User: The target is the ATP synthase epsilon chain from Fusobacterium: MATSFMVKVVTPTKVVLEQEADFLLVRTTEGDMGILGNHFPLVAALADGQMKIRKDKREKFFRVEGGFIEISNNQVTILSNQAYPQEERVI
The starting binder is a nanobody, numbered sequentially along its chain: QLQLVESGGGLVQAGGSLRLSCTASGSAVEMGWFRQGPGKEREFVAVIWVSFGSTYYVDSVKGRFTISRDNAKNTLYLQMNSLKSEDTAVYYCAAKDYSRGGREYWGKGTRVTVSS

Here is the predicted structure of the unmutated complex.
């Protein structure tokens, strides 16, 4: 079983997403970053791009535009200027 | 190039208050405070989205800390009330500019020590 972690995506107007994940893929200013449970602590700047969040067999895709990502204590907080859902699928 | 200079840190008794300032040399789309306690990783404290005026706080400081900005002075503030020993940290001002992909900038930090 994959280790889960909490993901929260916050924009100026609302919390766009708050859910558990097994895997998170984001684009940072230095490249794409894949995140699994119990990831080491980190703060990085986000580039504009697609985010993928997976829990069990469901994947969700979001457009994320700028901001910061903070990882600590098995939690991920994304502080983004704009984020919105694109698609979902069952794998 | 964006320059960030923090000030206002110091030694304060638990339950006390302190106000941090961060003067920016230019425009930012998003500004915030992060902190690093002794032997800990850097963590998020508060953010303000400059154009929207919206704010967001880590749960541990909600109701005690207030982030604000004086646009005329290009200055970011963090009002810290009801301080606790666990708030002891070096506090860093951070900003993202308006460039594509957004470059991040960090100040050198200002130390806050909360004594029992």
């Amino acid at each position: 079983m994959a280790t889960s972690f909490m993901v929260k995506v916050v924009t100026p107007t609302k919390v766009v997403l708050e859910q558990e994940a097994d895997f998170l893929l984001v684009r940072t200013t230095e490249g794409d970053m894949g995140i699994l449970g119990n990831h080491f602590p980190l703060v990085a700047a986000l580039a504009d791009g697609q985010m993928k969040i997976r829990k069990d067999k469901r994947e969700k895709f979001f457009r994320v535009e700028g901001g910061f990502i903070e990882i600590s204590n098995n939690q991920v907080t994304i502080l983004s200027n704009q984020a919105y859902p694109q698609e979902e699928r069952v794998i | 190039q964006l320059q960030l200079v923090e000030s206002g840190g110091g030694l304060v008794q638990a339950g006390g208050s302190l106000r941090l300032s961060c003067t920016a040399s230019g425009s930012a789309v998003e500004m915030g405070w992060f902190r690093q306690g002794p032997g800990k990783e850097r963590e998020f404290v508060a953010v303000i989205w400059v154009s929207f005026g919206s704010t967001y706080y880590v749960d541990s400081v909600k109701g005690r800390f207030t982030i604000s900005r004086d646009n005329a002075k290009n200055t970011l503030y963090l009002q810290m009330n009801s301080l606790k020993s666990e708030d002891t940290a070096v506090y860093y001002c951070a900003a993202k500019d308006y460039s594509r992909g957004g470059r991040e900038y960090w100040g050198k930090g200002t130390r806050v020590t909360v004594s029992s």
All structures and outcomes here are computed predictions, not measurements.

Binder Y56 hydrogen-bonds to target K8 and rests against V10 and L79, all on strands. Were the binder to carry Y56D, how would it fare?

Advisor: Likely worse than the start, which remains the parent. No reliable pose emerges, but aspartate is probably too short and polar to cover V10 and L79.

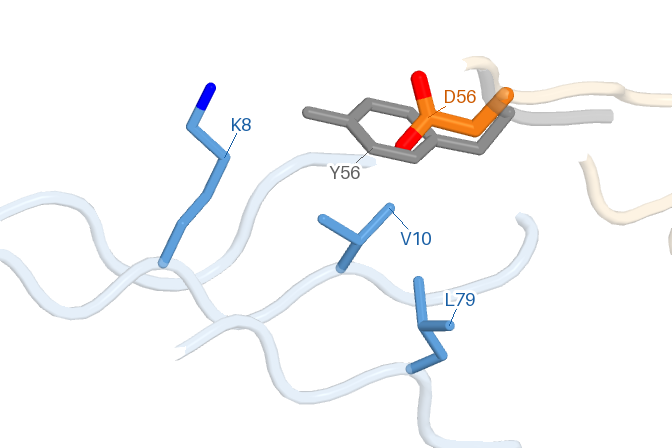
Y56D overlaid on the parent's pose, with the old side chain gray, the new one orange and target K8, V10 and L79 blue. Here and below, any dashes link polar atoms that lie close in one sampled model; the description keeps to bonds found in a majority of the models.

User: Y56I+G101Q replaces the same tyrosine and a glycine that grazes target L46, A47 and D48. Where does this variant land?

Advisor: Below the parent, by prediction. Its placement is uncertain. Isoleucine cannot hydrogen-bond to target K8 as tyrosine does, but either change could be responsible.

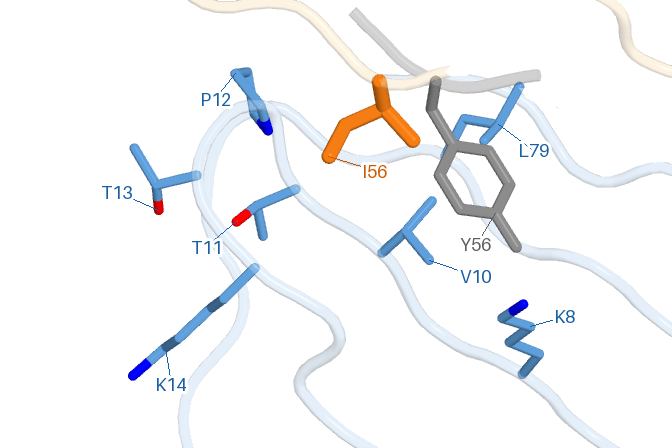
Y56I near target K8, V10, P12 and L79.

User: Y56F removes only the hydroxyl that bonds to target K8. Does it hurt binding?

Advisor: Yes, it is predicted to. There is no dependable pose, but the ring alone seems insufficient, suggesting that this position needs both tyrosine's reach and its polar tip.

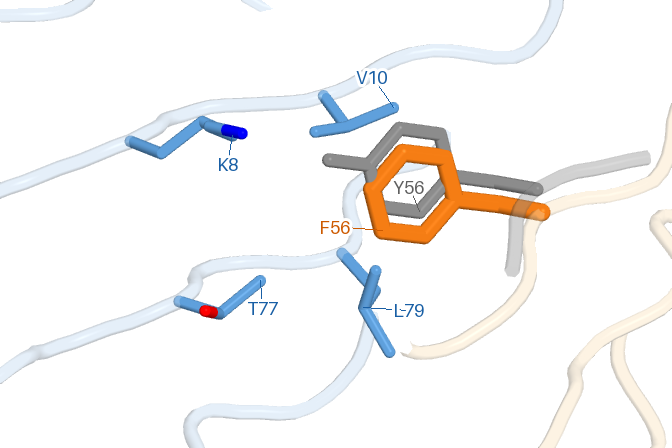
Y56F with target K8, V10, T77 and L79.

User: Binder S54 touches target loop residue P12 and hydrogen-bonds to its backbone. Might S54E bind more poorly?

Advisor: Yes, poorer binding is expected. The pose is unresolved, though glutamate is bulkier and cannot donate a hydrogen bond to proline's carbonyl, which may explain the loss.

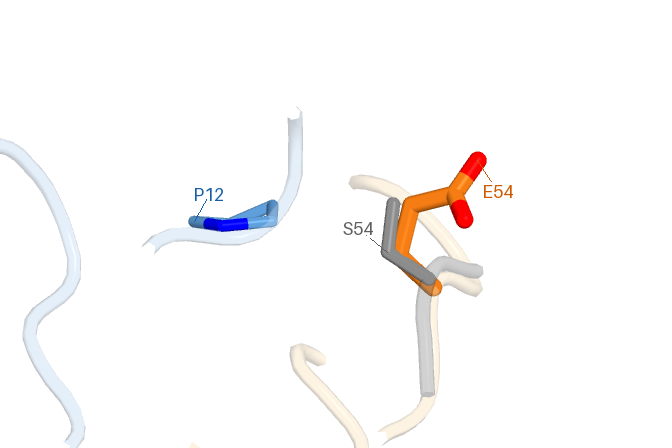
S54E beside target P12.

User: Y56T puts a small hydroxyl side chain where tyrosine meets target K8, V10 and L79. Which binds more strongly, variant or parent?

Advisor: The parent, in the predictions. The variant has no convincing pose; threonine's hydroxyl probably sits too close to the backbone to stand in for tyrosine's.

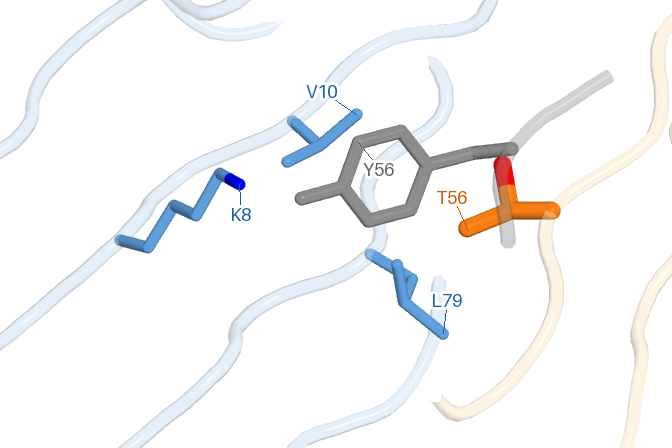
Y56T with target K8, V10 and L79.

User: Does S54R, replacing the serine bonded to target P12, impair binding?

Advisor: Yes, modelled binding is impaired, so the start is still the parent. No pose can be trusted. Arginine can donate hydrogen bonds, so together with S54E this suggests that small size matters here.

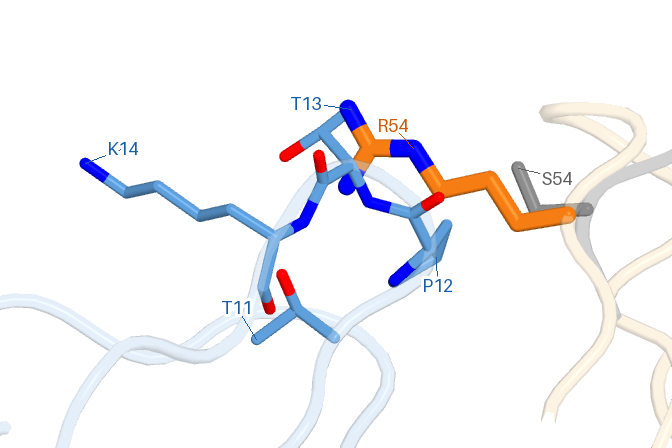
S54R overlaid on the parent's pose, near target T11, P12, T13 and K14.

User: Binder E104 lies against target strand residues A45 and F68. How would a binder carrying E104L fare?

Advisor: Likely far better, and it becomes the parent. Leucine contacts target V43, A44 and F68, a nonpolar patch that presumably suits it better than a charged side chain. Elsewhere, binder F34 reaches target E70, the backbone of binder F44 bonds to E70, and binder E41 bonds to the backbone of target N73. Binder Y56 leaves target L79.

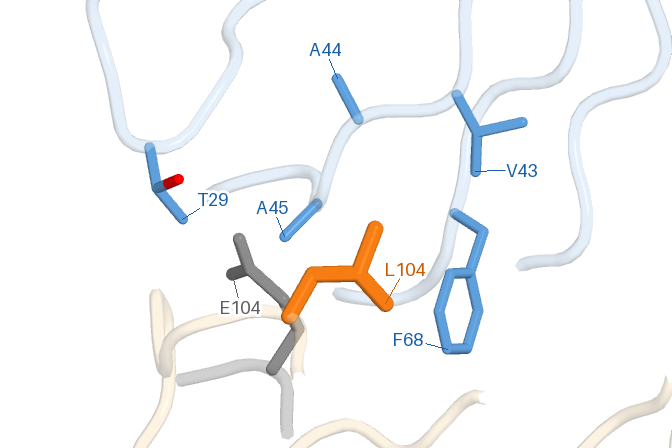
E104L with target V43, A44, A45 and F68.

User: Binder K96 touches target A45, G67 and F68 and hydrogen-bonds to the backbones of L46 and G67. Where does K96L land?

Advisor: Far above the parent in the predictions, so it is carried forward with E104L. Leucine gives up the hydrogen bonds but keeps the packing, while binder F34, V47 and A94 settle against target F68. A nonpolar cluster around that ring seems worth more than lysine's bonds.

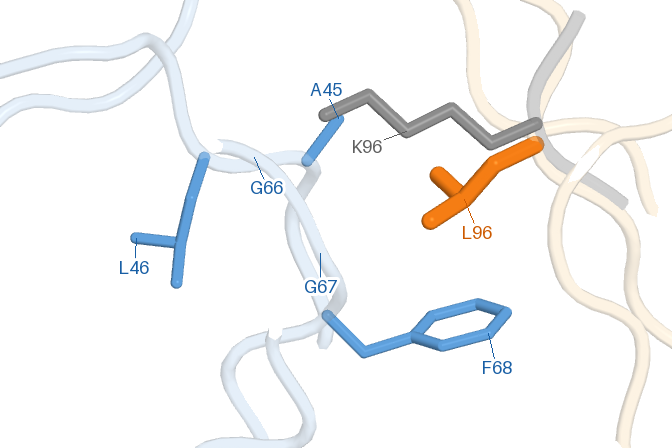
K96L with target A45, L46, G67 and F68.

User: Binder E30 touches target F68, and binder L96 covers A45, G67 and F68. Does E30A+L96D hurt binding?

Advisor: Yes, predicted binding falls sharply. A30 has no lasting contact, D96 only brushes target G67, F68 and N81, and binder W49 loses target S80 and N81. New contacts, including a salt bridge from binder D59 to target K8, do not compensate. Charge beside F68 may be costly, but this pair does not isolate it.

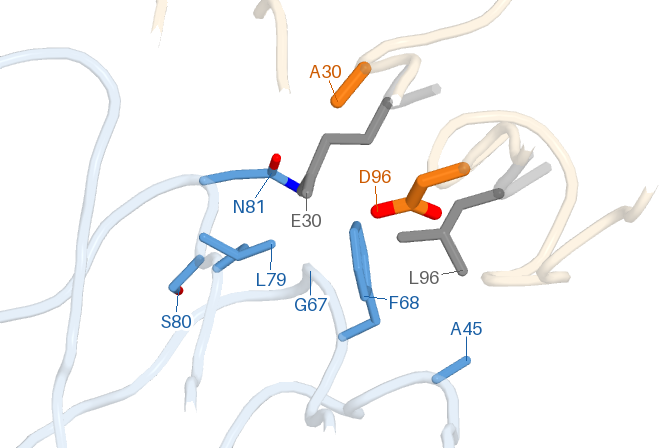
E30A+L96D with target A45, G67, F68 and N81.

User: E30A+W49F changes the glutamate on target F68 and a tryptophan that spans V10, T11, P12, L79, S80 and N81, bonding to the S80 backbone. Might it bind more poorly?

Advisor: Yes, much poorer binding is expected. No reliable pose is available. Phenylalanine lacks tryptophan's ring NH donor, though the loss could come from either change.

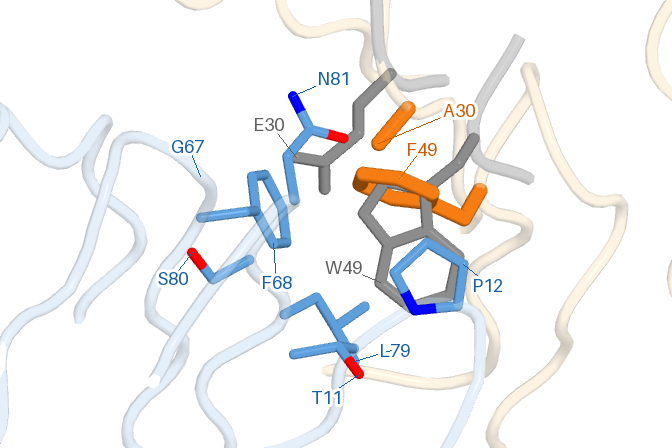
E30A+W49F with target P12, F68, L79, S80 and N81.

User: Take E30A alone, trimming the side chain that touches target F68. How does it rank against the parent?

Advisor: The parent is predicted to bind far more strongly. Alanine makes no stable contact, binder W49 loses its bond to target S80 and its contact with N81, and binder A94 leaves F68, although the D59 salt bridge to target K8 appears again. E30 may help seat its neighbours. Its removal could by itself account for both paired results.

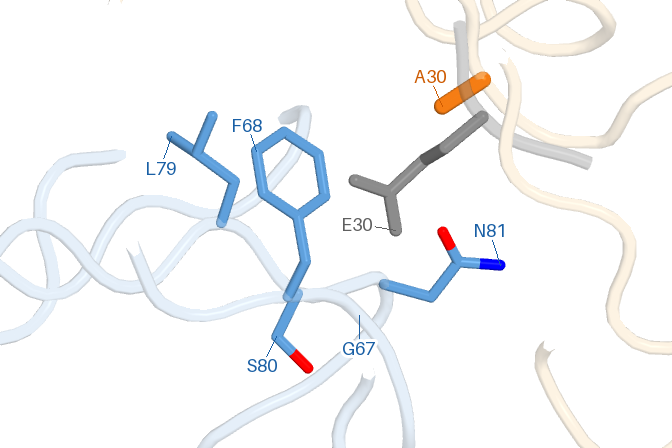
E30A with target G67, F68, S80 and N81.

User: Binder Y98 bonds to the backbones of target L46 and G67, and binder L104 covers V43, A44 and F68. Does Y98F+L104G impair binding?

Advisor: Yes, severely, as modelled. F98 merely skims target G66 and G67, and G104 hardly reaches A45. Binder V47 also leaves target F68. Lost hydrogen bonds and lost nonpolar bulk could both contribute.

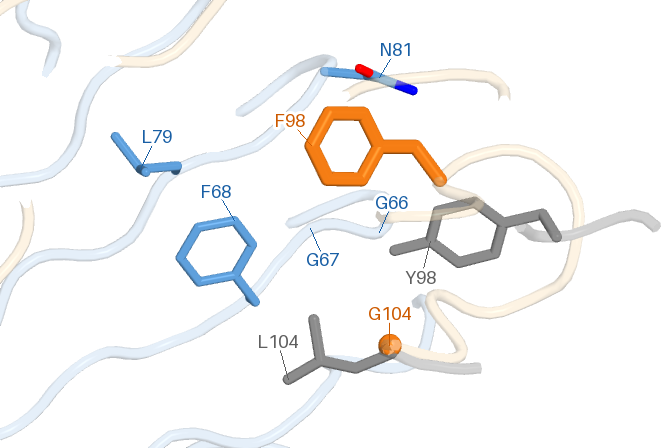
Y98F+L104G, with the parent overlaid on the variant's pose, near target G66, G67, F68 and N81.

User: In the parent carrying K96L+E104L, S54 still bonds to the backbone of target P12. How would S54R fare here?

Advisor: Likely far worse than the parent. Arginine touches P12 but makes no hydrogen bond to it. Binder Y56 regains target L79, while binder A94 loses F68. The short serine seems to matter even with both leucines present.

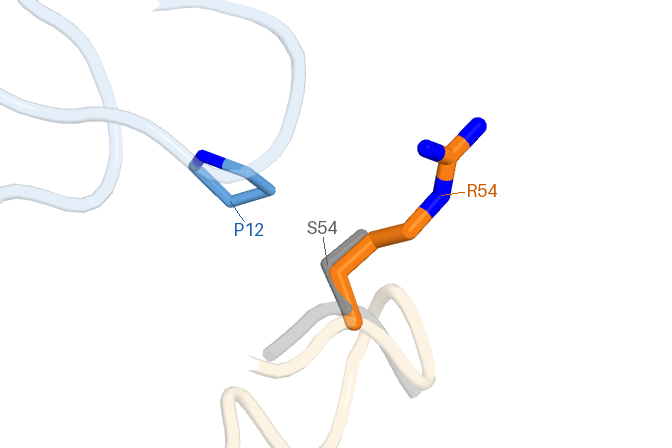
S54R beside target P12.

User: Binder V29 has no consistent target contact, and binder F52 leans on target P12. Where does V29N+F52L land?

Advisor: Above the parent, by prediction, and both changes are kept. N29 still makes no regular contact, and L52 stays on P12. Binder Y98 gains contact with target G66 and N81, bonding to N81 in place of the L46 backbone, while binder G102 loses its bond to target T29. The changed residues' own contacts do not explain the gain, and neither can be credited alone.

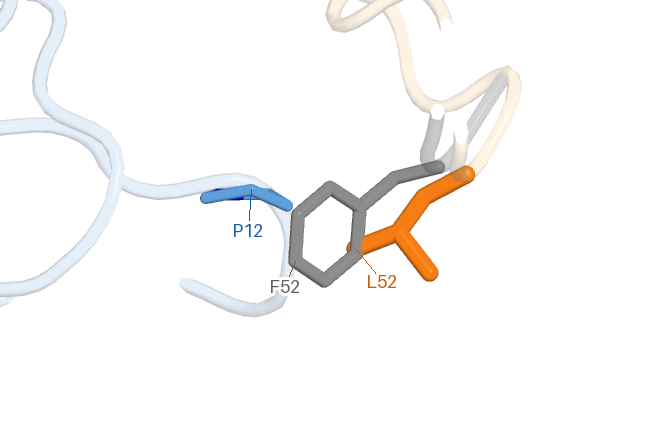
F52L beside target P12.

User: Binder L104 sits against target V43, A44 and F68. Does L104F hurt binding?

Advisor: Yes, computed binding is weaker. Phenylalanine keeps V43 and F68 but misses A44, and binder F34 and A94 lose target E70 and F68, respectively. The larger, flat ring probably fits this patch less well than branched leucine.

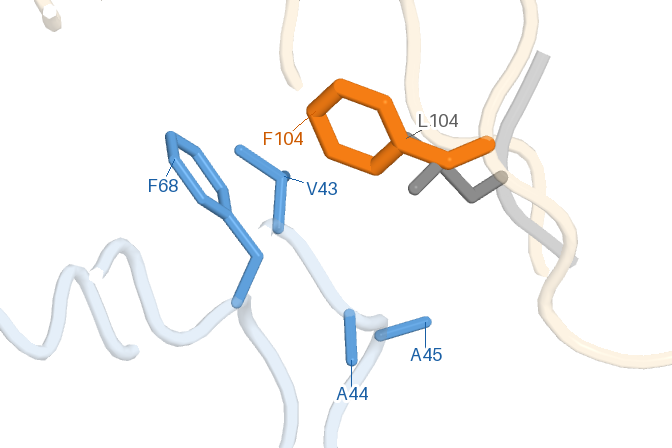
L104F with target V43, A44, A45 and F68.

User: Binder W49 spans target V10 to P12 and L79 to N81, bonding to the S80 backbone. Does W49F alone impair binding?

Advisor: Yes, a large loss is predicted, and the parent stays. Phenylalanine touches the same residues but lacks the S80 bond. Target N81 gains hydrogen bonds with binder E30 and the backbones of V50 and S51, while binder Y98 loses G66 and N81. Tryptophan's ring NH and breadth probably hold this region in register.

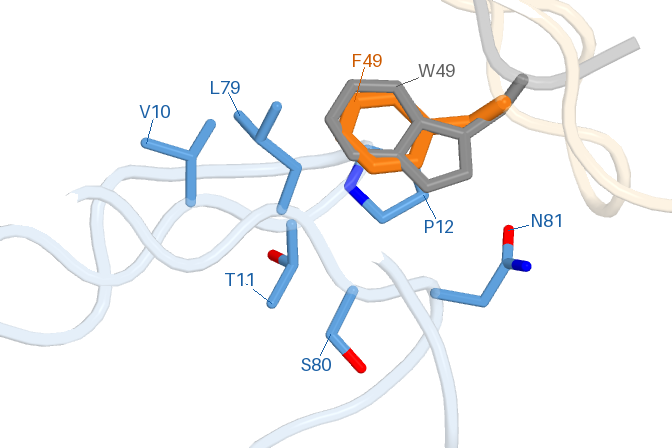
W49F with target V10, T11, P12, L79, S80 and N81.

User: Which design ranks highest, and what does this target want from a binder?

Advisor: V29N+F52L+K96L+E104L ranks far above the start, with a confidently predicted interface: QLQLVESGGGLVQAGGSLRLSCTASGSANEMGWFRQGPGKEREFVAVIWVSLGSTYYVDSVKGRFTISRDNAKNTLYLQMNSLKSEDTAVYYCAALDYSRGGRLYWGKGTRVTVSS

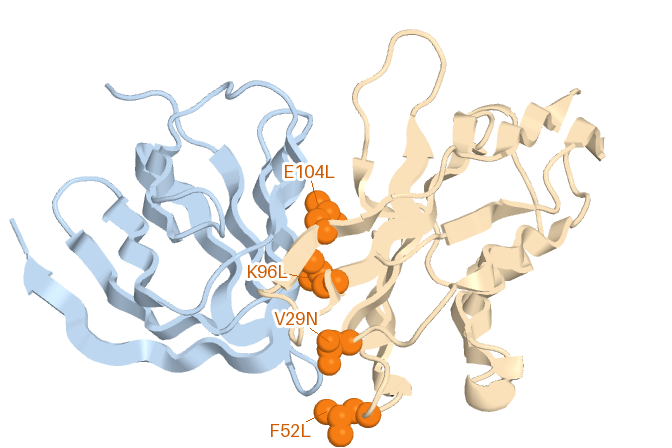
The whole final complex, with the target pale blue, the binder pale orange and the side chains changed by V29N+F52L+K96L+E104L as orange spheres.

The predictions favor nonpolar cover over target F68 and the V43 to A45 strand. Leucines at binder positions 96 and 104 provide it, supported by F34, V47, A94 and W106, while binder F44 lies on target E70 and L79.

They also favor hydrogen-bonding side chains of the appropriate length: binder W49 for the target's S80 backbone, S54 for its P12 backbone and Y56 for its K8. Binder E30, which bonds to the target's N81 backbone in the final design, is worth keeping too. Binder N29 and L52 are supported only as a pair, and Y98 bonds to target G67 and N81 but is never changed alone.

The predictions disfavor lysine at binder position 96, glutamate or phenylalanine at 104, alanine at 30, long charged side chains at 54, short ones at 56, and phenylalanine in place of W49 or Y56.